# Mutating a nanobody against an Hpt domain

The target is an Hpt (histidine phosphotransfer) domain-containing protein from a Calditrichota bacterium, and the sequence may cover just one domain. The site is a mostly helical surface that mixes acidic and hydrophobic side chains.

Target: MGEVLNREELMARVDNDLELLGELIELYREDAPELLEQVRKAIEEHHGPNLKHYAHTLKGAVGNFCAQRAYELAYKLEKAGAENDFSTAAQDYQALVEELQRVEQALDGLASECAAGSSV

Starting nanobody: QVQLQESGGGLVQAGGSLRLSCTVSGRPLGAIAFGWFRQAAGKGREFVAAMRKLSGVTYHTDSVKGRFTISKDSAKNTMYLQMNSLKPEDTAVYYCAHSDEFFGLDLPENYGNWGQGTQVTVSS

This is the structural model for those sequences.
């Protein structure tokens, strides 16, 4: 069973800065629903430049959390947009949606830790 | 679709000041930070300053510390670069951009959307 996000790598990358981690979680949750909708629209419209752009943004967002599978799926969609090759885009999008649900559950746990740890 | 639009460039004497503006139209989805870069003739893009979107924490390259100040007006969706004590070596095209990564805010490749640039020319 693979991890949804690599907690050890994430904590090392933020140098155990729970305030920074909390900021990243808040920013992600503010933007993620619209990012995913823009990816869906770009696929529906066969809009290569938009698919590349929004998938790239989502890739960066989940990469900040060391969420490797979500990152790989977003990267696959980014490449699809860059190449105007939509042959697997709908399937990859659905897999990404499912993985992002798992990411959200993992972020719930981390957000609880950020609140507890940052209440000095 | 998000567009970044710089303004406020121009010709100024050494020692003078300019304030650059970067107006963001649309919602800059995924943005973690905003940054200013500059490109002198024949050179690559050089990091100038960045600001984290939520906390407002700022970063400046050493050569502009004390002279340049990055700031924002969230109500106007506008980021500013106040440039004081300008020197001829500050002459460049200045670009604003937003980043969706929190690593390497001084690296242009970590910025996903760029403005068109505005020319700043500092004469001696």
């Amino acid at each position: 069973m693979g991890e949804v996000l690599n907690r050890e790598e994430l904590m090392a990358r933020v140098d155990n800065d729970l305030e920074l981690l909390g900021e990243l979680i808040e920013l992600y949750r503010e933007d993620a629903p619209e990012l995913l909708e823009q990816v869906r629209k770009a696929i529906e419209e066969h809009h290569g430049p938009n698919l590349k752009h929004y998938a790239h943004t989502l890739k960066g967002a989940v990469g900040n959390f060391c969420a490797q599978r979500a990152y790989e799926l977003a990267y696959k969609l980014e490449k699809a947009g860059a190449e105007n090759d939509f042959s697997t885009a709908a399937q990859d999008y659905q897999a990404l949606v499912e993985e992002l649900q798992r990411v959200e559950q993992a972020l719930d746990g981390l957000a609880s830790e950020c609140a507890a740890g940052s209440s000095v | 679709q998000v567009q970044l639009q710089e303004s406020g460039g121009g010709l100024v004497q050494a020692g003078g000041s300019l304030r650059l503006s970067c107006t963001v139209s649309g919602r800059p989805l995924g943005a973690i930070a905003f940054g200013w870069f500059r490109q002198a003739a024949g050179k690559g893009r050089e990091f100038v300053a960045a600001m984290r979107k939520l906390s407002g924490v700022t970063y400046h390259t050493d050569s502009v510390k004390g002279r340049f100040t990055i700031s924002k007006d969230s109500a106007k969706n506008t980021m500013y670069l106040q440039m004081n004590s300008l020197k001829p070596e500050d002459t460049a095209v200045y670009y604003c951009a937003h980043s969706d990564e929190f690593f390497g805010l001084d690296l242009p490749e970590n910025y996903g959307n760029w403005g068109q640039g505005t020319q700043v020319t500092v004469s001696s």

All structures and binding effects described here are computed, and none is measured. Numbering is sequential along each chain and follows no antibody scheme. Mutations are always in the nanobody, and each mutant is built on and compared with the template, the best design so far.

## Leu29 to Phe, Thr58 to Gln

What do an aromatic ring in CDR1 and an amide in CDR2 do? They are expected to enhance affinity, and the mutant becomes the template. Phe29 keeps leucine's contacts with target Asp31, Glu34 and Leu35 and also reaches Tyr54. Residue 58 makes no lasting contact either way, so the ring is the likelier cause. Elsewhere, nanobody Arg52 gains a salt bridge to target Glu23, while Asp100 loses its backbone hydrogen bond to target Asn64.

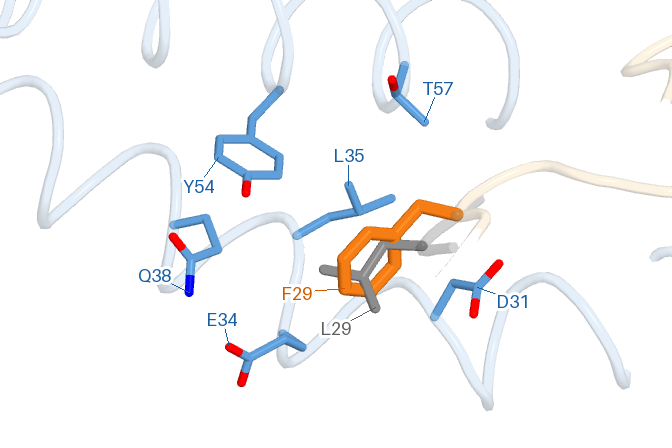
Leu29 to Phe near target Asp31, Glu34, Leu35 and Tyr54, with the old side chain gray, the new one orange and target residues blue. The close-ups each come from a single predicted structure, whose polar contacts are dashed; the text goes by what most predictions agree on, which may be fewer bonds.

## Gly30 to Ala, Phe102 to Tyr

How do an added methyl and hydroxyl fare? They are expected to reduce affinity sharply, and no reliable complex emerges. In the template, Gly30's backbone hydrogen-bonds to target Asp31, and Phe102 in CDR3 lies against target Arg13, Val14, Leu20, Leu24 and Asn64. A hydroxyl may be costly in that partly greasy patch.

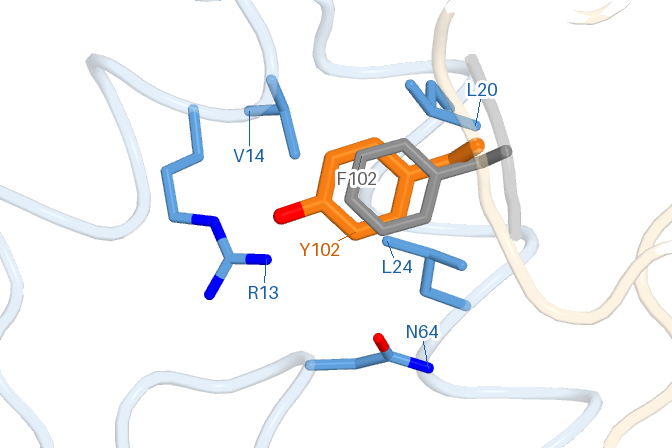
Phe102 to Tyr near target Val14, Leu20 and Leu24.

## Ile32 to Ser, Phe102 to Asp

What if both positions turn polar? A large reduction in affinity is expected, with no dependable binding geometry. Ile32 in CDR1 covers target Leu24 and Leu27, next to Phe102's patch. Small polar side chains probably cover these leucines poorly, and burying a charge is expensive.

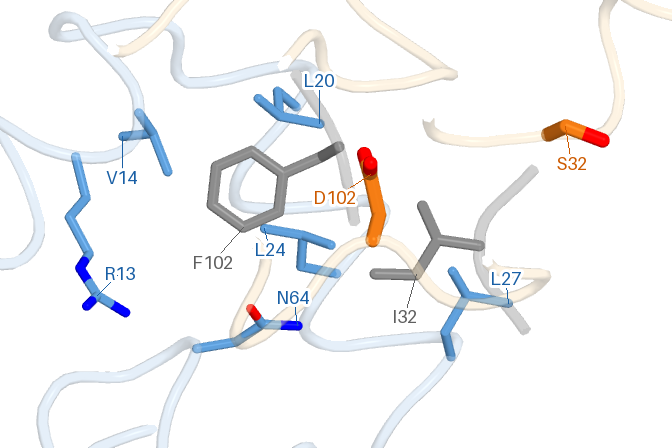
Ile32 to Ser and Phe102 to Asp near target Leu20, Leu24 and Leu27.

## Arg27 to Trp, Leu54 to His

Can rings replace these side chains? The pair is expected to reduce affinity greatly and leaves the docking uncertain. Tryptophan cannot reproduce Arg27's salt bridge from CDR1 to target Asp31. Histidine may also fit less well where Leu54, in CDR2, rests on target Glu23, Glu26 and Leu27.

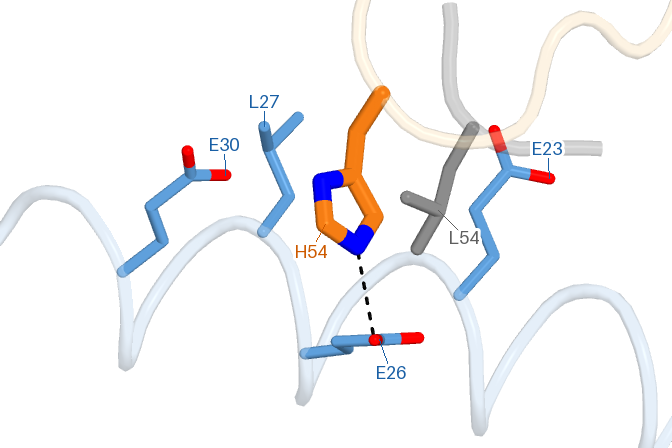
Leu54 to His near target Glu23, Glu26 and Leu27.

## Ile32 to Phe, Ser55 to Gly

What comes of enlarging one side chain and deleting another? Affinity is expected to be much reduced, and the nanobody cannot be placed reliably. Glycine lacks the hydroxyl that Ser55, in CDR2, offers target Glu23. Phenylalanine may also disturb the fit against target Leu24 and Leu27.

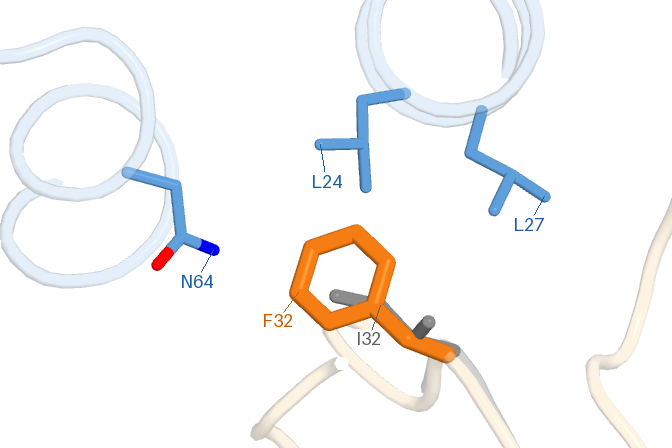
Ile32 to Phe near target Leu24, Leu27 and Asn64.

## Arg52 to Phe, Phe103 to Lys

What happens when a positive charge moves from CDR2 to CDR3? The exchange is expected to reduce affinity. Phe52 still touches target Leu20 and Glu23 but cannot form the salt bridge. Lys103 pairs with target Asp15 and hydrogen-bonds to Arg13's backbone, but gives up phenylalanine's packing on Val14 and Leu20. The new polar contacts apparently fail to cover the losses.

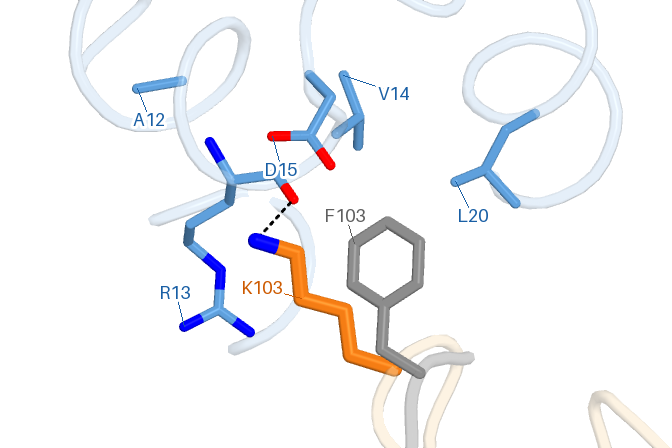
Phe103 to Lys near target Arg13, Val14, Asp15 and Leu20.

## Phe29 to Tyr, Lys53 to Ala

How does the nanobody take an extra hydroxyl and a shortened lysine? A steep reduction in affinity is expected, without a trustworthy pose. Tyrosine would bring a polar group near target Leu35, while alanine removes the long chain that CDR2's Lys53 lays on target Leu27. Either could be responsible.

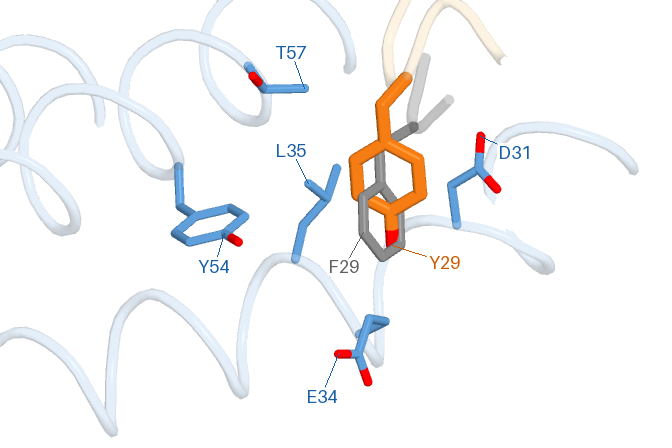
Phe29 to Tyr near target Asp31, Glu34, Leu35 and Tyr54.

## Lys53 to Arg, Phe103 to Ile

What follows when each side chain keeps its chemical class? Affinity is expected to stay about the same, so the template stands. Arg53 trades packing on target Leu27 for salt bridges to Glu30 and Asp31. Ile103 leaves target Val14, Asp15 and Leu20 and only grazes Arg13, and Leu54 loses a backbone hydrogen bond to target Glu23. Gains and losses may cancel.

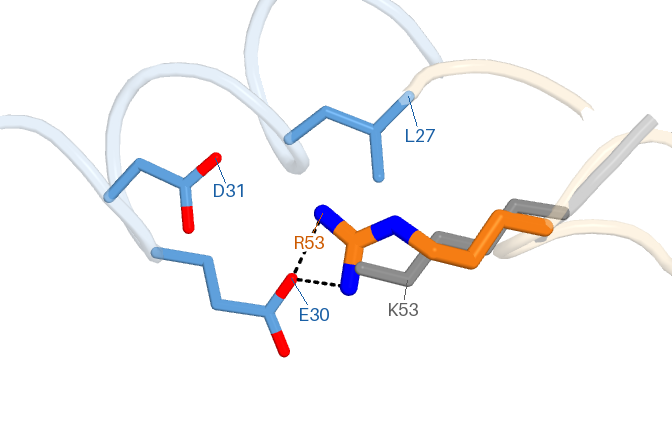
Lys53 to Arg near target Leu27, Glu30 and Asp31.

## Arg27 to Asn, Phe103 to Val

What do shorter side chains do here? They are expected to reduce affinity substantially. Asn27 loses arginine's salt bridge to target Asp31 and its hydrogen bond to Glu30's backbone. Val103 merely brushes target Arg13, and Leu54's backbone bond is lost again. The previous mutant tolerates similar losses at 103 and 54, which casts suspicion on removing Arg27.

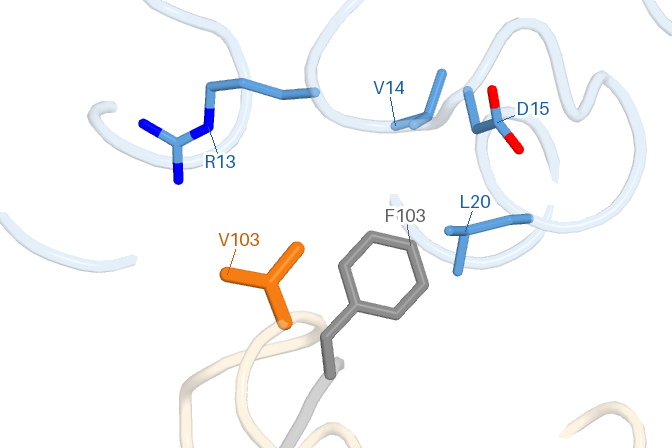
Phe103 to Val near target Arg13, Val14, Asp15 and Leu20.

## Arg52 to Lys, Phe102 to Leu

Is it enough to preserve charge and hydrophobicity? This mutant is expected to reduce affinity markedly and yields no credible complex. Lysine may not match arginine's geometry between target Leu20 and Glu23, and leucine may fit Phe102's patch differently. The two effects cannot be separated.

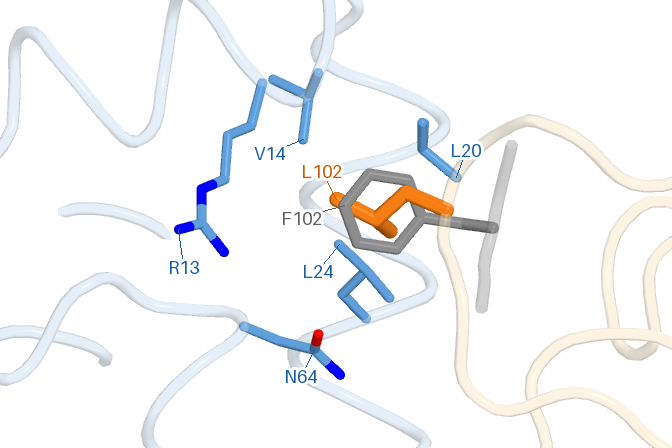
Phe102 to Leu near target Val14, Leu20 and Leu24.

## Arg52 to Asn, Phe103 to Met

How do a neutral amide and a flexible hydrophobic chain perform? Greatly reduced affinity is expected, and the binding mode is unresolved. Asparagine cannot form a salt bridge with target Glu23. This seems a likelier cause than methionine replacing the ring beside target Val14 and Leu20.

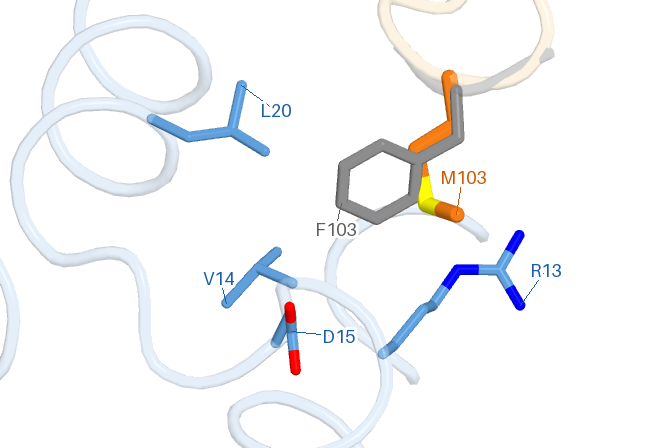
Phe103 to Met, overlaid on the template's pose, near target Val14, Asp15 and Leu20.

## Ile32 to Tyr, Asp100 to Pro

What do a phenol in CDR1 and a proline in CDR3 bring? Together they are expected to reduce affinity. Tyr32 keeps target Leu24 and Leu27, adds Ala61 and hydrogen-bonds to Tyr28's backbone. Pro100 meets target Thr57 and bonds through its backbone to Asn64, which Asp100 only skims. However, Arg52 loses its salt bridge and Phe102 slips off target Arg13 and Val14, suggesting that the local gains displace other contacts.

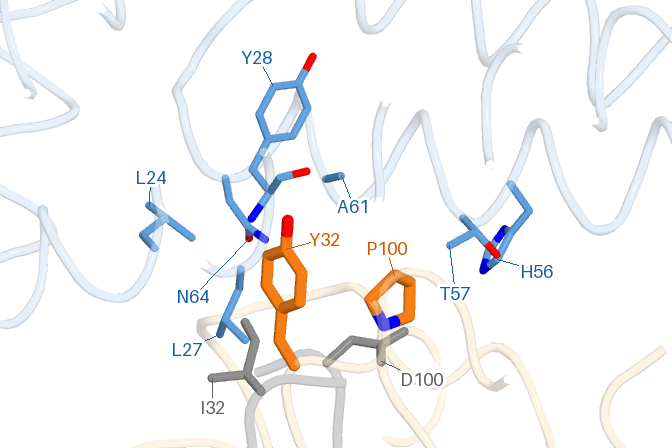
Ile32 to Tyr and Asp100 to Pro near target Leu24, Leu27, Tyr28, Thr57 and Asn64.

## Arg27 to Pro, Arg52 to Gly

What happens without these arginines? Their replacement is expected to reduce affinity severely, with no convincing docked structure. The salt bridges to target Asp31 and Glu23 both become impossible, and both new residues could alter loop shape.

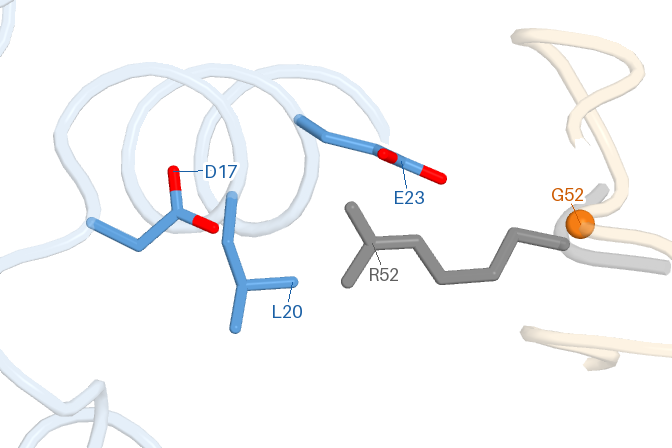
Arg52 to Gly, overlaid on the template's pose, near target Asp17, Leu20 and Glu23.

## Ala31 to Val, Phe103 to Leu

What do branched aliphatic residues do at these positions? They are expected to enhance affinity, making this the new template. Val31 in CDR1 lightly touches target Leu27, as alanine does, and now Asp31 too. Leu103 gives up the ring's packing and just grazes target Arg13. These contacts do not explain the gain.

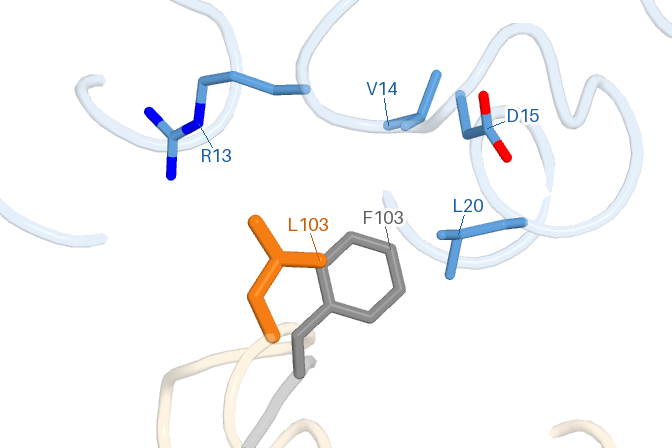
Phe103 to Leu near target Arg13, Val14, Asp15 and Leu20.

## Val31 to Tyr, Phe102 to Tyr

How does a pair of tyrosines fare? Affinity is expected to be strongly reduced, and no reliable pose is found. Tyr31 may be too bulky beside target Leu27 and Asp31. Tyr102 again accompanies a large loss, consistent with an unwelcome hydroxyl, though it is never tested alone.

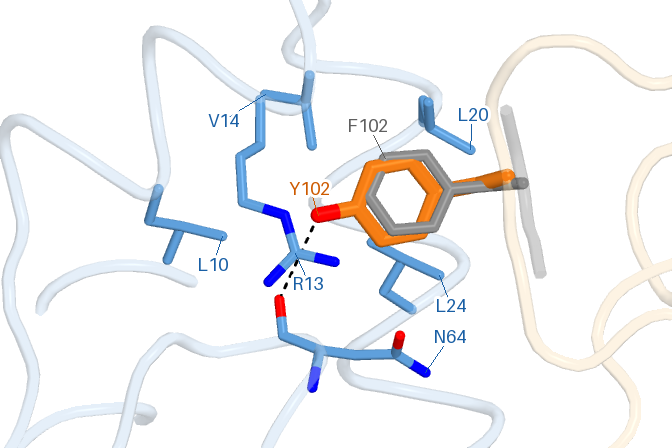
Phe102 to Tyr near target Leu10, Val14, Leu20 and Leu24.

## Phe29 to Gly, Gly30 to Ala

What if CDR1's glycine shifts by one position? The shift is expected to reduce affinity drastically and leaves the complex ill-defined. Removing the ring forfeits its packing on target Asp31, Glu34, Leu35 and Tyr54. Alanine may also disfavor the backbone shape that lets residue 30 bond to target Asp31.

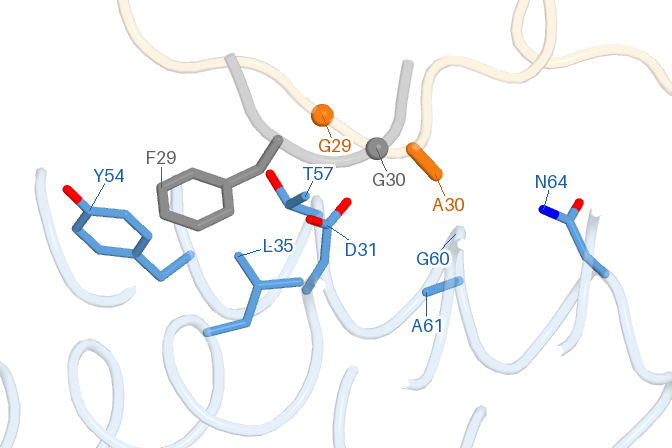
Phe29 to Gly and Gly30 to Ala near target Asp31, Leu35, Tyr54 and Thr57.

## Gly30 to Asn, Phe102 to Pro

What do an amide at 30 and a proline at 102 change? Enhanced affinity is expected, and this mutant takes over as template. Asn30 keeps the backbone bond to target Asp31, adds a hydrogen bond to Thr57's backbone and rests on Ala61. Asparagine adopts glycine-like backbone shapes more readily than alanine, which may matter here.

Pro102 retains target Arg13, Leu20 and Leu24 while releasing Val14 and Asn64. It may stiffen CDR3 in a way tyrosine, aspartate and leucine cannot. Meanwhile, Arg52 gains a salt bridge to target Asp17, Asp100 regains its bond to target Asn64, and Phe29 shifts from target Tyr54 to Thr57. Neither mutation can be credited alone.

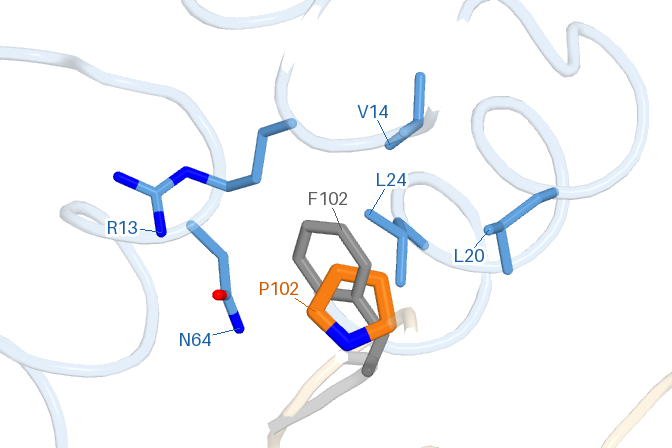
Phe102 to Pro near target Arg13, Val14, Leu20, Leu24 and Asn64.

## What this target wants

The best design carries Phe29, Asn30, Val31, Gln58, Pro102 and Leu103. Its interface is modelled with confidence, and its affinity is expected to be greatly enhanced over the starting nanobody's.

Final nanobody: QVQLQESGGGLVQAGGSLRLSCTVSGRPFNVIAFGWFRQAAGKGREFVAAMRKLSGVQYHTDSVKGRFTISKDSAKNTMYLQMNSLKPEDTAVYYCAHSDEPLGLDLPENYGNWGQGTQVTVSS

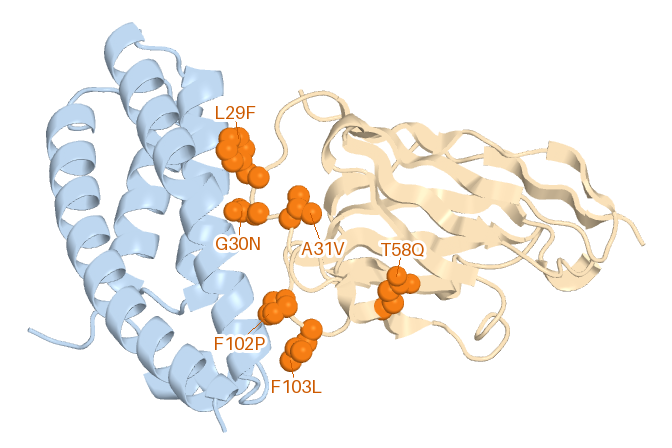
The final complex, with the target pale blue, the nanobody pale orange and side chains that differ from the start as orange spheres.

The predictions favor arginines facing the target's acids: Arg27 for Asp31 and Glu34, and Arg52 for Asp17 and Glu23. Ser55 adds a hydrogen bond to target Glu23, and Asn30 bonds to target Asp31 and Thr57.

They also favor nonpolar cover for the target's leucines: Phe29 on Leu35, Ile32 on Leu24, Lys53's hydrocarbon chain on Leu27, and Pro102 on Leu20 and Leu24. In this design Leu103 settles on target Val14, Asp15 and Leu20, and Leu54 lies along target Glu23 and Glu26.

Although every mutation is tested in a pair, the predictions argue against replacing either arginine, exchanging Ile32 for serine or an aromatic, and placing alanine at 30 or tyrosine, aspartate or leucine at 102. They also caution against adding contacts at one position at the expense of established ones nearby.